Minibinder variants against an LVIVD repeat protein

The target was an LVIVD repeat protein from a bioreactor metagenome, possibly a single domain of it.

Target sequence: MQVFDLSGVSPQRVVESLPVGFNVETIFSYGNHLFLGTPTGMLIYSVENPVSPVWKSTITHAYGCDPVVVADDIAYVTVRSGNECGQEDNELIVIDVSDKEKPQRIKSYPMNGPKGLGIDNKTLFVCDNGLKVYDVTDVTAIDKHLIKHFSTGFDGYDVIPYNNVLMMIADDGIHQYDYSDLQNIVPISHIKINQSK

Starting binder sequence: SNRELVDNLQVILEDADDRRFLSPAAIAEMKEILVDRPFPLVVLVGEVFTLGGRTYEVVISKWRRHEGRPILPLVLRRR

Predicted complex (target, then binder):
């Protein structure tokens, strides 16, 4: 009888090929799940076992040409008019994803022409005519809890908040802000990137 | 293939002082690891990479296309 000890071998966290075709526009990693944006809807996969990803659900009305972020089992999706999916609405869609098999749309909010978004706890950052900052503690009243709306002077198209530093991605590089005081978000730096042609 | 996405990789460090250890060679090595992954590219939160002799954990992973252009920002924290 042979007994082999495999302790000390770290499992690879590389996800096997997902059966989602060629039209995936965005992917967001959240715990043991993936949220995928496609032209036909938002997909949720479990990757608790990365070598055997498991489809959980599809939300067919959330057109997936636009970004998704997830925090506290709430998914936030912006939809922009004239995107590659041919959508005519501008909105923020809020989805309860606590049951990954049965996601439930909570509410949608009109927006101006939203692009990327980022979430830190209960603070939602949206690139929409500058930068909009919301308290999302009450997901049914997000429009009543706009903390700040900033003119940035440039066209940012994605934001990543982390550890009180907000990274805003634009054609002219990455703009960084300190958001430790949401009433006084201040620039830190601008890491310039030459335009690619 | 994942080449277009990987060519647009943006590594963002929690501690800006660690940027001195992100040599072009370290970034190129990470790109080679990622480009060989199954399509579509997935990088999970909690994945660990060794860059310039230091170990980093992915704390934010998302990628998207914006008007056809891929964007792959990864936020890393030193372990």
């Amino acid at each position: 009888m042979q007994v082999f000890d495999l302790s000390g071998v770290s499992p690879q966290r590389v996800v096997e090929s997902l059966p989602v075709g060629f039209n995936v526009e965005t992917i967001f990693s959240y715990g043991n799940h993936l949220f995928l944006g496609t032209p036909t809807g938002m997909l949720i996969y479990s990757v608790e076992n990365p070598v055997s990803p498991v489809w959980k659900s599809t939300i067919t009305h959330a057109y997936g040409c636009d970004p998704v972020v997830v925090a506290d089992d709430i998914a936030y999706v912006t939809v922009r008019s004239g995107n590659e999916c041919g959508q005519e609405d501008n909105e923020l869609i809020v989805i309860d994803v606590s049951d990954k098999e049965k996601p439930q749309r909570i509410k949608s909010y009109p927006m101006n022409g939203p692009k990327g978004l980022g979430i830190d706890n209960k603070t939602l950052f949206v690139c929409d005519n500058g930068l909009k900052v919301y308290d999302v503690t009450d997901v049914t009243a997000i429009d009543k809890h706009l903390i700040k709306h900033f003119s940035t002077g440039f066209d940012g198209y994605d934001v990543i908040p982390y550890n009180n530093v907000l990274m805003m991605i634009a054609d002219d590089g990455i703009h960084q802000y300190d958001y430790s005081d949401l009433q006084n978000i201040v620039p830190i730096s601008h890491i310039k990137i030459n335009q690619s042609k | 293939s994942n080449r277009e996405l990987v060519d647009n990789l943006q590594v963002i460090l929690e501690d800006a002082d660690d940027r001195r250890f992100l040599s072009p060679a370290a970034i190129a090595e990470m790109k080679e690891i990622l480009v060989d992954r199954p399509f579509p590219l997935v990088v999970l939160v909690g994945e660990v990479f060794t860059l310039g002799g230091r170990t980093y954990e992915v704390v934010i992973s998302k990628w998207r296309r914006h008007e056809g252009r891929p964007i792959l920002p990864l936020v890393l924290r030193r372990r």

All structures and binding effects described here were computed, not measured.

1. The mutant p.Val42Trp/p.Leu44His/p.Trp63Met gave a large predicted loss against the starting binder. In a binder loop, Trp42 traded target Val15 for Ile27 and Val47, while His44 kept only Val47 of the leucine's mostly nonpolar partners. On the binder's fourth strand, Met63 preserved backbone pairing with target Ile27 but lost Val24 and Thr26. The pose shifted, and poorer hydrophobic fit may have contributed.

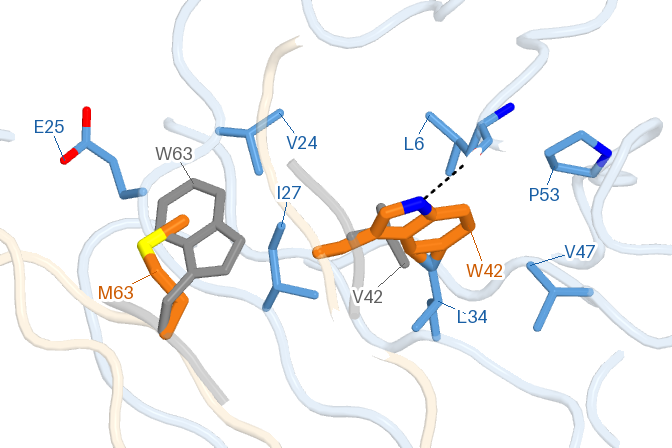
The swaps p.Val42Trp/p.Trp63Met near target Ile27, Leu34 and Val47, with old side chains gray, new ones orange and target residues blue. Only one of the repeated predictions is pictured each time, with dashes for its possible hydrogen bonds; a bond that most other predictions lack is treated as absent in the text.

2. The swap p.Lys62Asp was predicted to weaken binding. From the fourth strand, the lysine had formed a salt bridge with target Asp158 and hydrogen bonds to the backbone of Leu117 and Val159. Aspartate lost these and placed a negative charge near Asp158, suggesting that this site favored a long, positive hydrogen-bond donor.

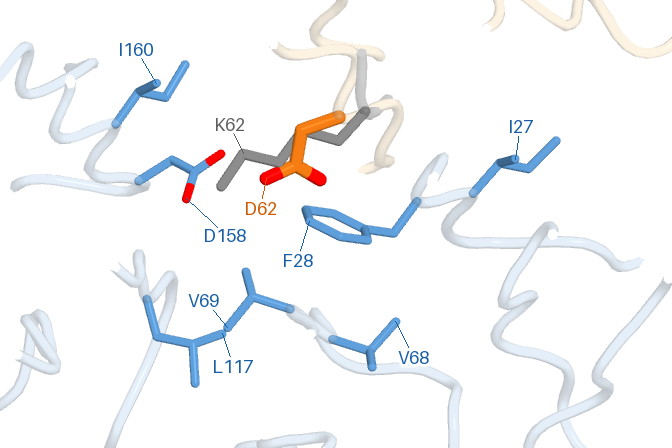
The swap p.Lys62Asp beside target Phe28, Leu117 and Asp158.

3. With p.Phe39Ile/p.Ile60Pro/p.Lys62Gln, the binder was far inferior by the score. No reliable pose emerged, so the new contacts could not be read. Loop residue Phe39 had only grazed the target, whereas Ile60 had rested on target Ile160 and Tyr162. Proline may have distorted the fourth strand, and glutamine lacked the charge that paired with target Asp158.

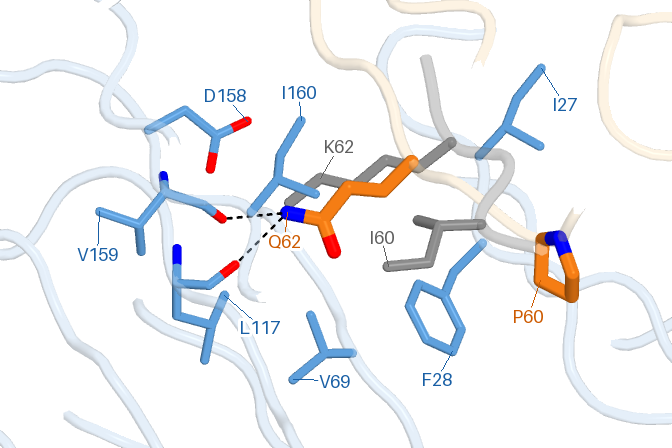
The swaps p.Ile60Pro/p.Lys62Gln near target Phe28, Asp158 and Ile160.

4. The swap p.Asp36Glu brought a predicted gain and became the parent sequence. Neither residue, in the binder's second helix, touched the target consistently. Glutamate generally suits helices better than aspartate, but the contacts did not explain the result.

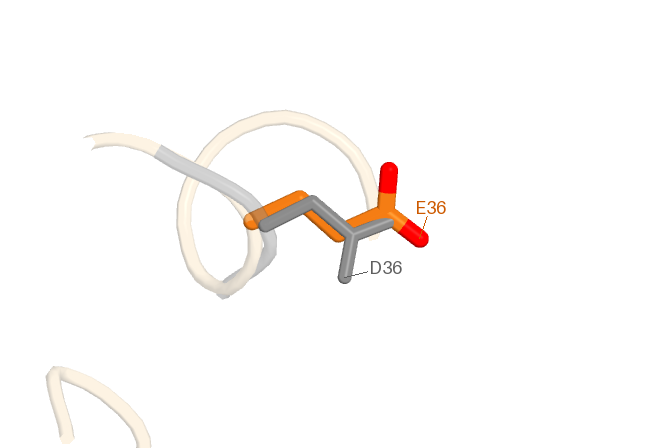
The swap p.Asp36Glu, with no target residue close enough to draw.

5. The mutant p.Phe39Tyr underperformed the parent sequence in silico. The loop's ring moved from target Phe22 to Gly21, and the pose shifted. New contacts arose elsewhere, but binder Pro40 and Val42 lost target Val24 and Val15, respectively. The added hydroxyl may have unsettled the loop's packing.

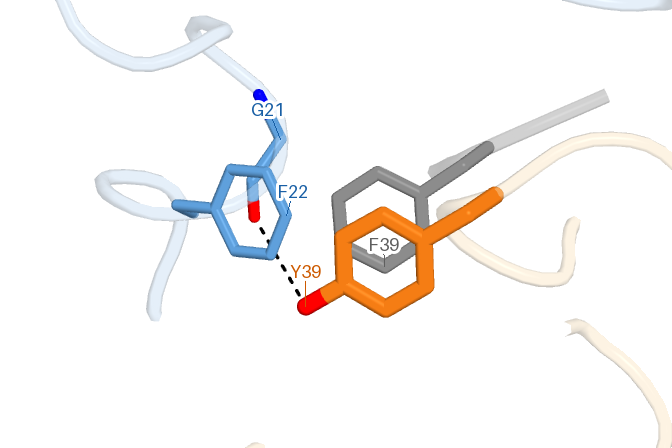
The swap p.Phe39Tyr beside target Gly21 and Phe22.

6. The combination p.Pro24Glu/p.Ala26Asp/p.Phe39Gln was predicted to bind better and became the parent sequence. Positions 24 and 26, in the second helix, had no lasting target contact before or after. Gln39 gave up target Phe22, while binder Pro40 gained Leu18 and the backbone of binder Val48 hydrogen-bonded to Gln12. The loop may have settled more favorably, though no single swap could be credited.

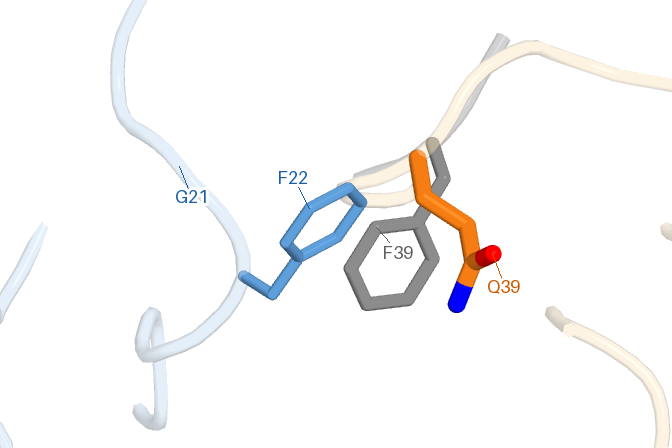
The swap p.Phe39Gln near target Gly21 and Phe22.

7. A large predicted loss followed p.Pro40Val/p.Val42Leu/p.Arg64Asn. Proline had fitted against target Leu18, Val20, Val24 and Ile27, of which valine retained only Val24. Leu42 kept its predecessor's partners. On the fourth strand, the shorter Asn64 lost target Pro67 and a hydrogen bond to the Tyr157 backbone. Either set of losses could have mattered.

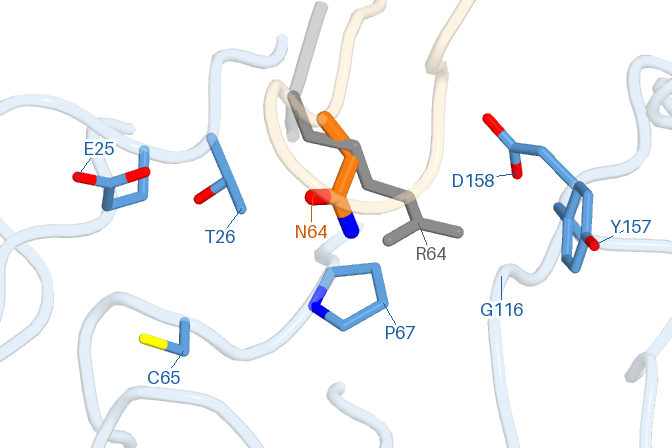
The swap p.Arg64Asn near target Thr26, Pro67 and Tyr157.

8. The single swap p.Phe49Leu was inferior to the parent sequence by the score. Neither side chain, on the third strand, made steady target contact. Elsewhere, binder Phe21 gained target Ile191 and binder Glu14 lost its hydrogen bond to Tyr162. Any effect was presumably indirect, perhaps through the binder's own packing.

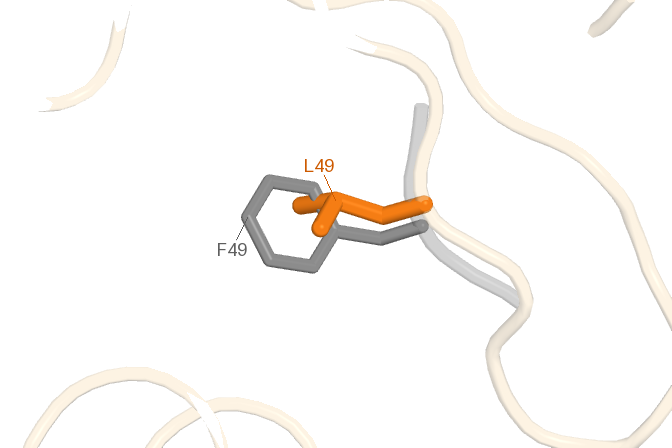
The swap p.Phe49Leu, with no target residue within drawing range.

9. The mutant p.Phe49Tyr/p.Ser61Ala/p.Arg79Lys was predicted to bind worse. Tyr49 reached target Val9, and neighboring binder Val48 and Thr50 formed backbone bonds with target Ser10 and Gly8, while the bond to Gln12 disappeared. Ala61 maintained the fourth strand's pairing with target Ser29, and terminal position 79 stayed uninvolved. These largely added contacts left the decline unexplained.

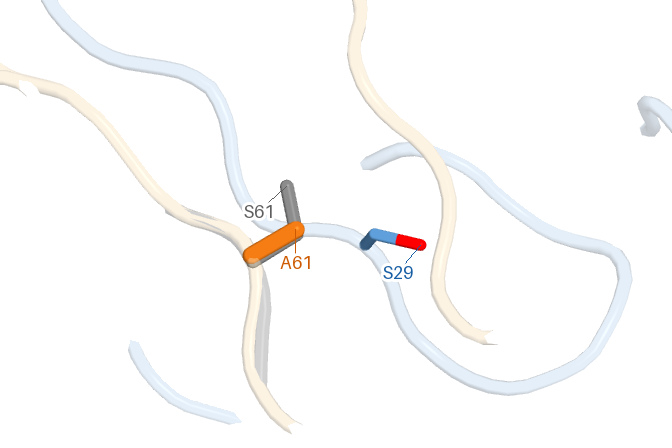
The swap p.Ser61Ala opposite target Ser29.

10. The swaps p.Ile12Val/p.Arg64His/p.Arg69Gln together underperformed in silico. Val12, on the first strand, still touched target Met167. His64 packed against target Asp158 but lost the bond to the Tyr157 backbone. On the fifth strand, Gln69 relinquished the arginine's contacts with target Tyr157 and salt bridge to Asp171. Removing positive charge near these aspartates was a plausible cost.

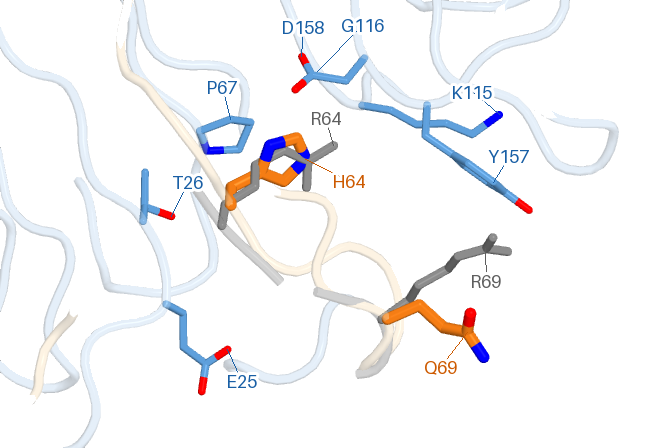
The swaps p.Arg64His/p.Arg69Gln near target Pro67, Tyr157 and Asp158.

11. The mutant p.Leu44Tyr/p.Glu47Gln/p.Arg64Trp was predicted to weaken binding greatly. Tyr44 gained target Pro50 and a hydrogen bond to the Arg13 backbone but left Leu34 and Val47. Gln47, on the third strand, lost target Arg13. Trp64 spread onto target Lys115, Gly116 and Asp158, yet dropped the Tyr157 backbone bond. Broader contact apparently did not replace the original fit.

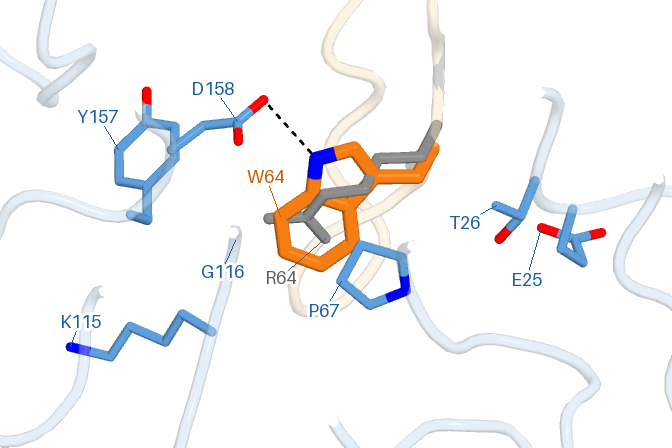
The swap p.Arg64Trp among target Lys115, Gly116, Tyr157 and Asp158.

12. For p.Val45Ala/p.Lys62Arg/p.Glu67Met, the result was a predicted loss. Arg62 reproduced the lysine's contacts, including the salt bridge to target Asp158. In the loops, Ala45 lost packing on target Ser29 and a backbone bond to Arg13, while uncharged Met67 lost the salt bridge to target Arg80 and a backbone bond to Glu84. The loop swaps were thus the likelier causes, though neither was isolated.

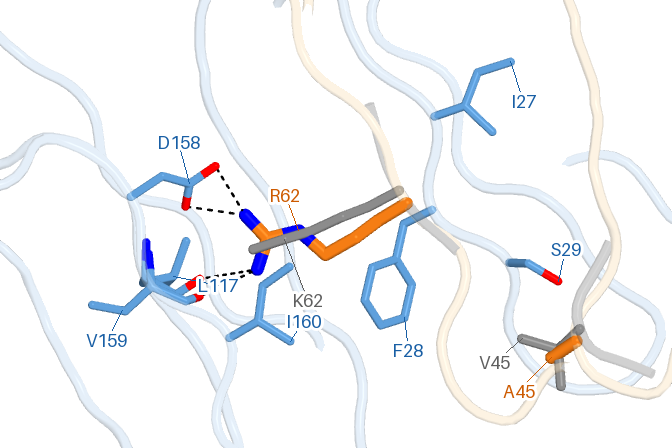
The swaps p.Val45Ala/p.Lys62Arg near target Ser29, Leu117 and Asp158.

13. The combination p.Leu44Met/p.Trp63Val/p.Arg64Gln was predicted to bind much worse. Met44 retained the leucine's nonpolar partners but lost target Arg13. Val63 still paired with target Ile27 but could not reach Val24 or Glu25. Gln64 bonded to target Asp158 while leaving Thr26, Pro67 and Tyr157. Smaller neighboring side chains probably left the fourth strand less well anchored.

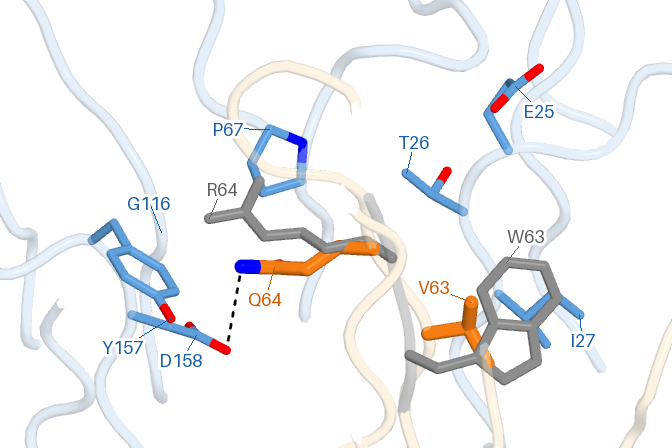
The swaps p.Trp63Val/p.Arg64Gln along target Glu25, Thr26 and Ile27, near Asp158.

14. The mutant p.Asn8Arg/p.Leu41Met/p.His66Phe outperformed the parent sequence in silico and replaced it. Position 8, in the first helix, remained without steady contact. Loop residue Met41 packed on target Val20, where leucine had merely brushed Ile27. Phe66, on the fourth strand, kept target Tyr157 but lost Lys115. As the pose shifted, binder Ile12 gained target Ile174, and binder Glu14 moved from Tyr162 to Met167 and Gln176. Better nonpolar packing may have helped, but the swaps' contributions were inseparable.

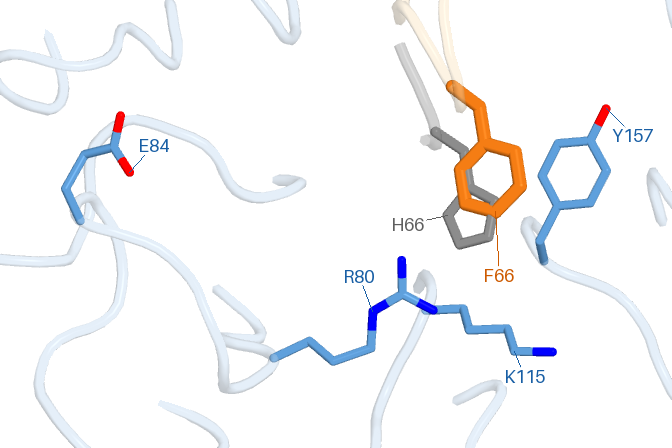
The swap p.His66Phe beside target Lys115 and Tyr157.

15. The swaps p.Glu14Arg/p.Ser61Met/p.Arg77Asn produced a large predicted loss. Arg14, on the first strand, kept the glutamate's partners and added target Val165, while Asn77, on the fifth, still bonded to target Tyr162. Met61 touched target Ser29 but no longer paired with its backbone, and the pose shifted. Since alanine had preserved that pairing, methionine's bulk may have pried the strands apart.

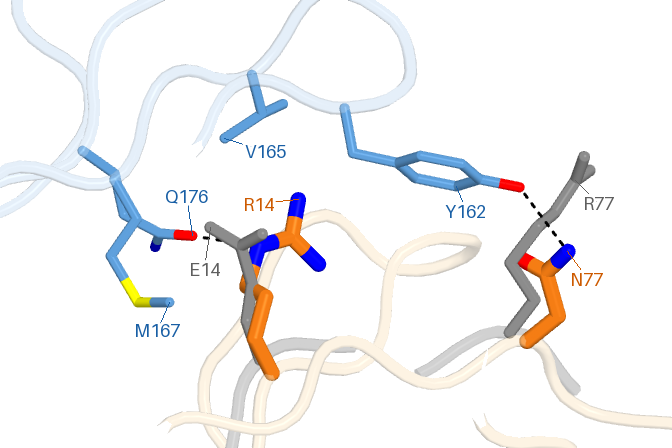
The swaps p.Glu14Arg/p.Arg77Asn near target Tyr162, Met167 and Gln176.

16. The swap p.Arg20Gln left predicted binding about unchanged and was not carried forward. Both side chains, on the second strand, only skimmed target Gln176, so the charge there appeared to matter little.

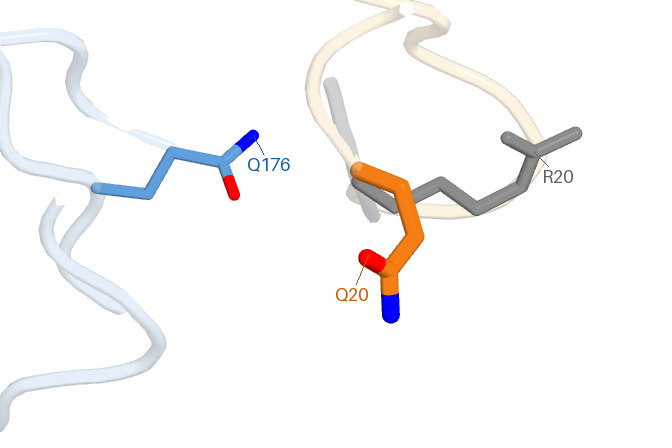
The swap p.Arg20Gln near target Gln176.

The best design was mutant 14, which carried p.Asn8Arg/p.Pro24Glu/p.Ala26Asp/p.Asp36Glu/p.Phe39Gln/p.Leu41Met/p.His66Phe. It was far superior to the starting binder by the score, and its interface was modelled with confidence.

Final binder sequence: SNRELVDRLQVILEDADDRRFLSEADIAEMKEILVERPQPMVVLVGEVFTLGGRTYEVVISKWRRFEGRPILPLVLRRR

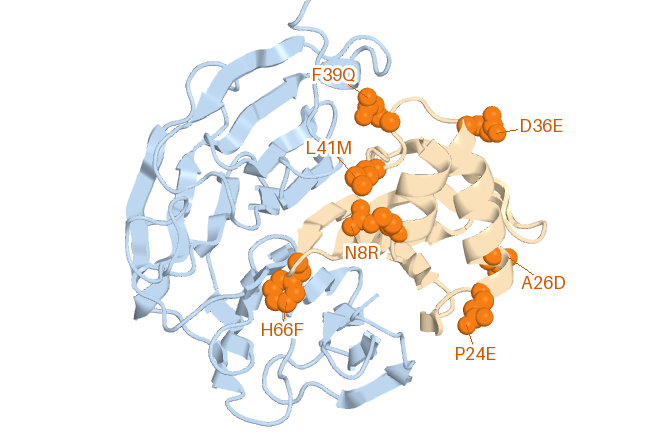
The final complex, with the target pale blue, the binder pale orange and side chains that differ from the start as orange spheres.

The predictions favored a binder whose fourth strand paired, through residues 61, 63 and 65, with the backbone of target Ser29, Ile27 and Glu25. This strand appeared to need a small residue at 61, a long cation at 62 for target Asp158, a broad tryptophan at 63 over target Val24 to Ile27, and arginine at 64 to reach the Tyr157 backbone. Of these, only position 62 was tested alone.

Nonpolar side chains supported that strand on either side in the final model. Binder Met41, Val42 and Leu44 covered target Val20, Leu34 and Val47. Binder Ile12, Phe21, Ile60, Phe66, Ile71 and Pro73 lay across the surface formed by target Tyr157, Ile160, Tyr162, Met167, Ile169 and Ile174. Away from direct contact, the predictions preferred Glu36 and retention of Phe49.

The predictions argued against negative charge at binder position 62 and tyrosine at 39. Less certainly, because the swaps came in combination, they disfavored proline at 60, bulk at 61, smaller residues at 63, and replacement of Pro40, Leu44 or Arg64, even when the replacement made new contacts.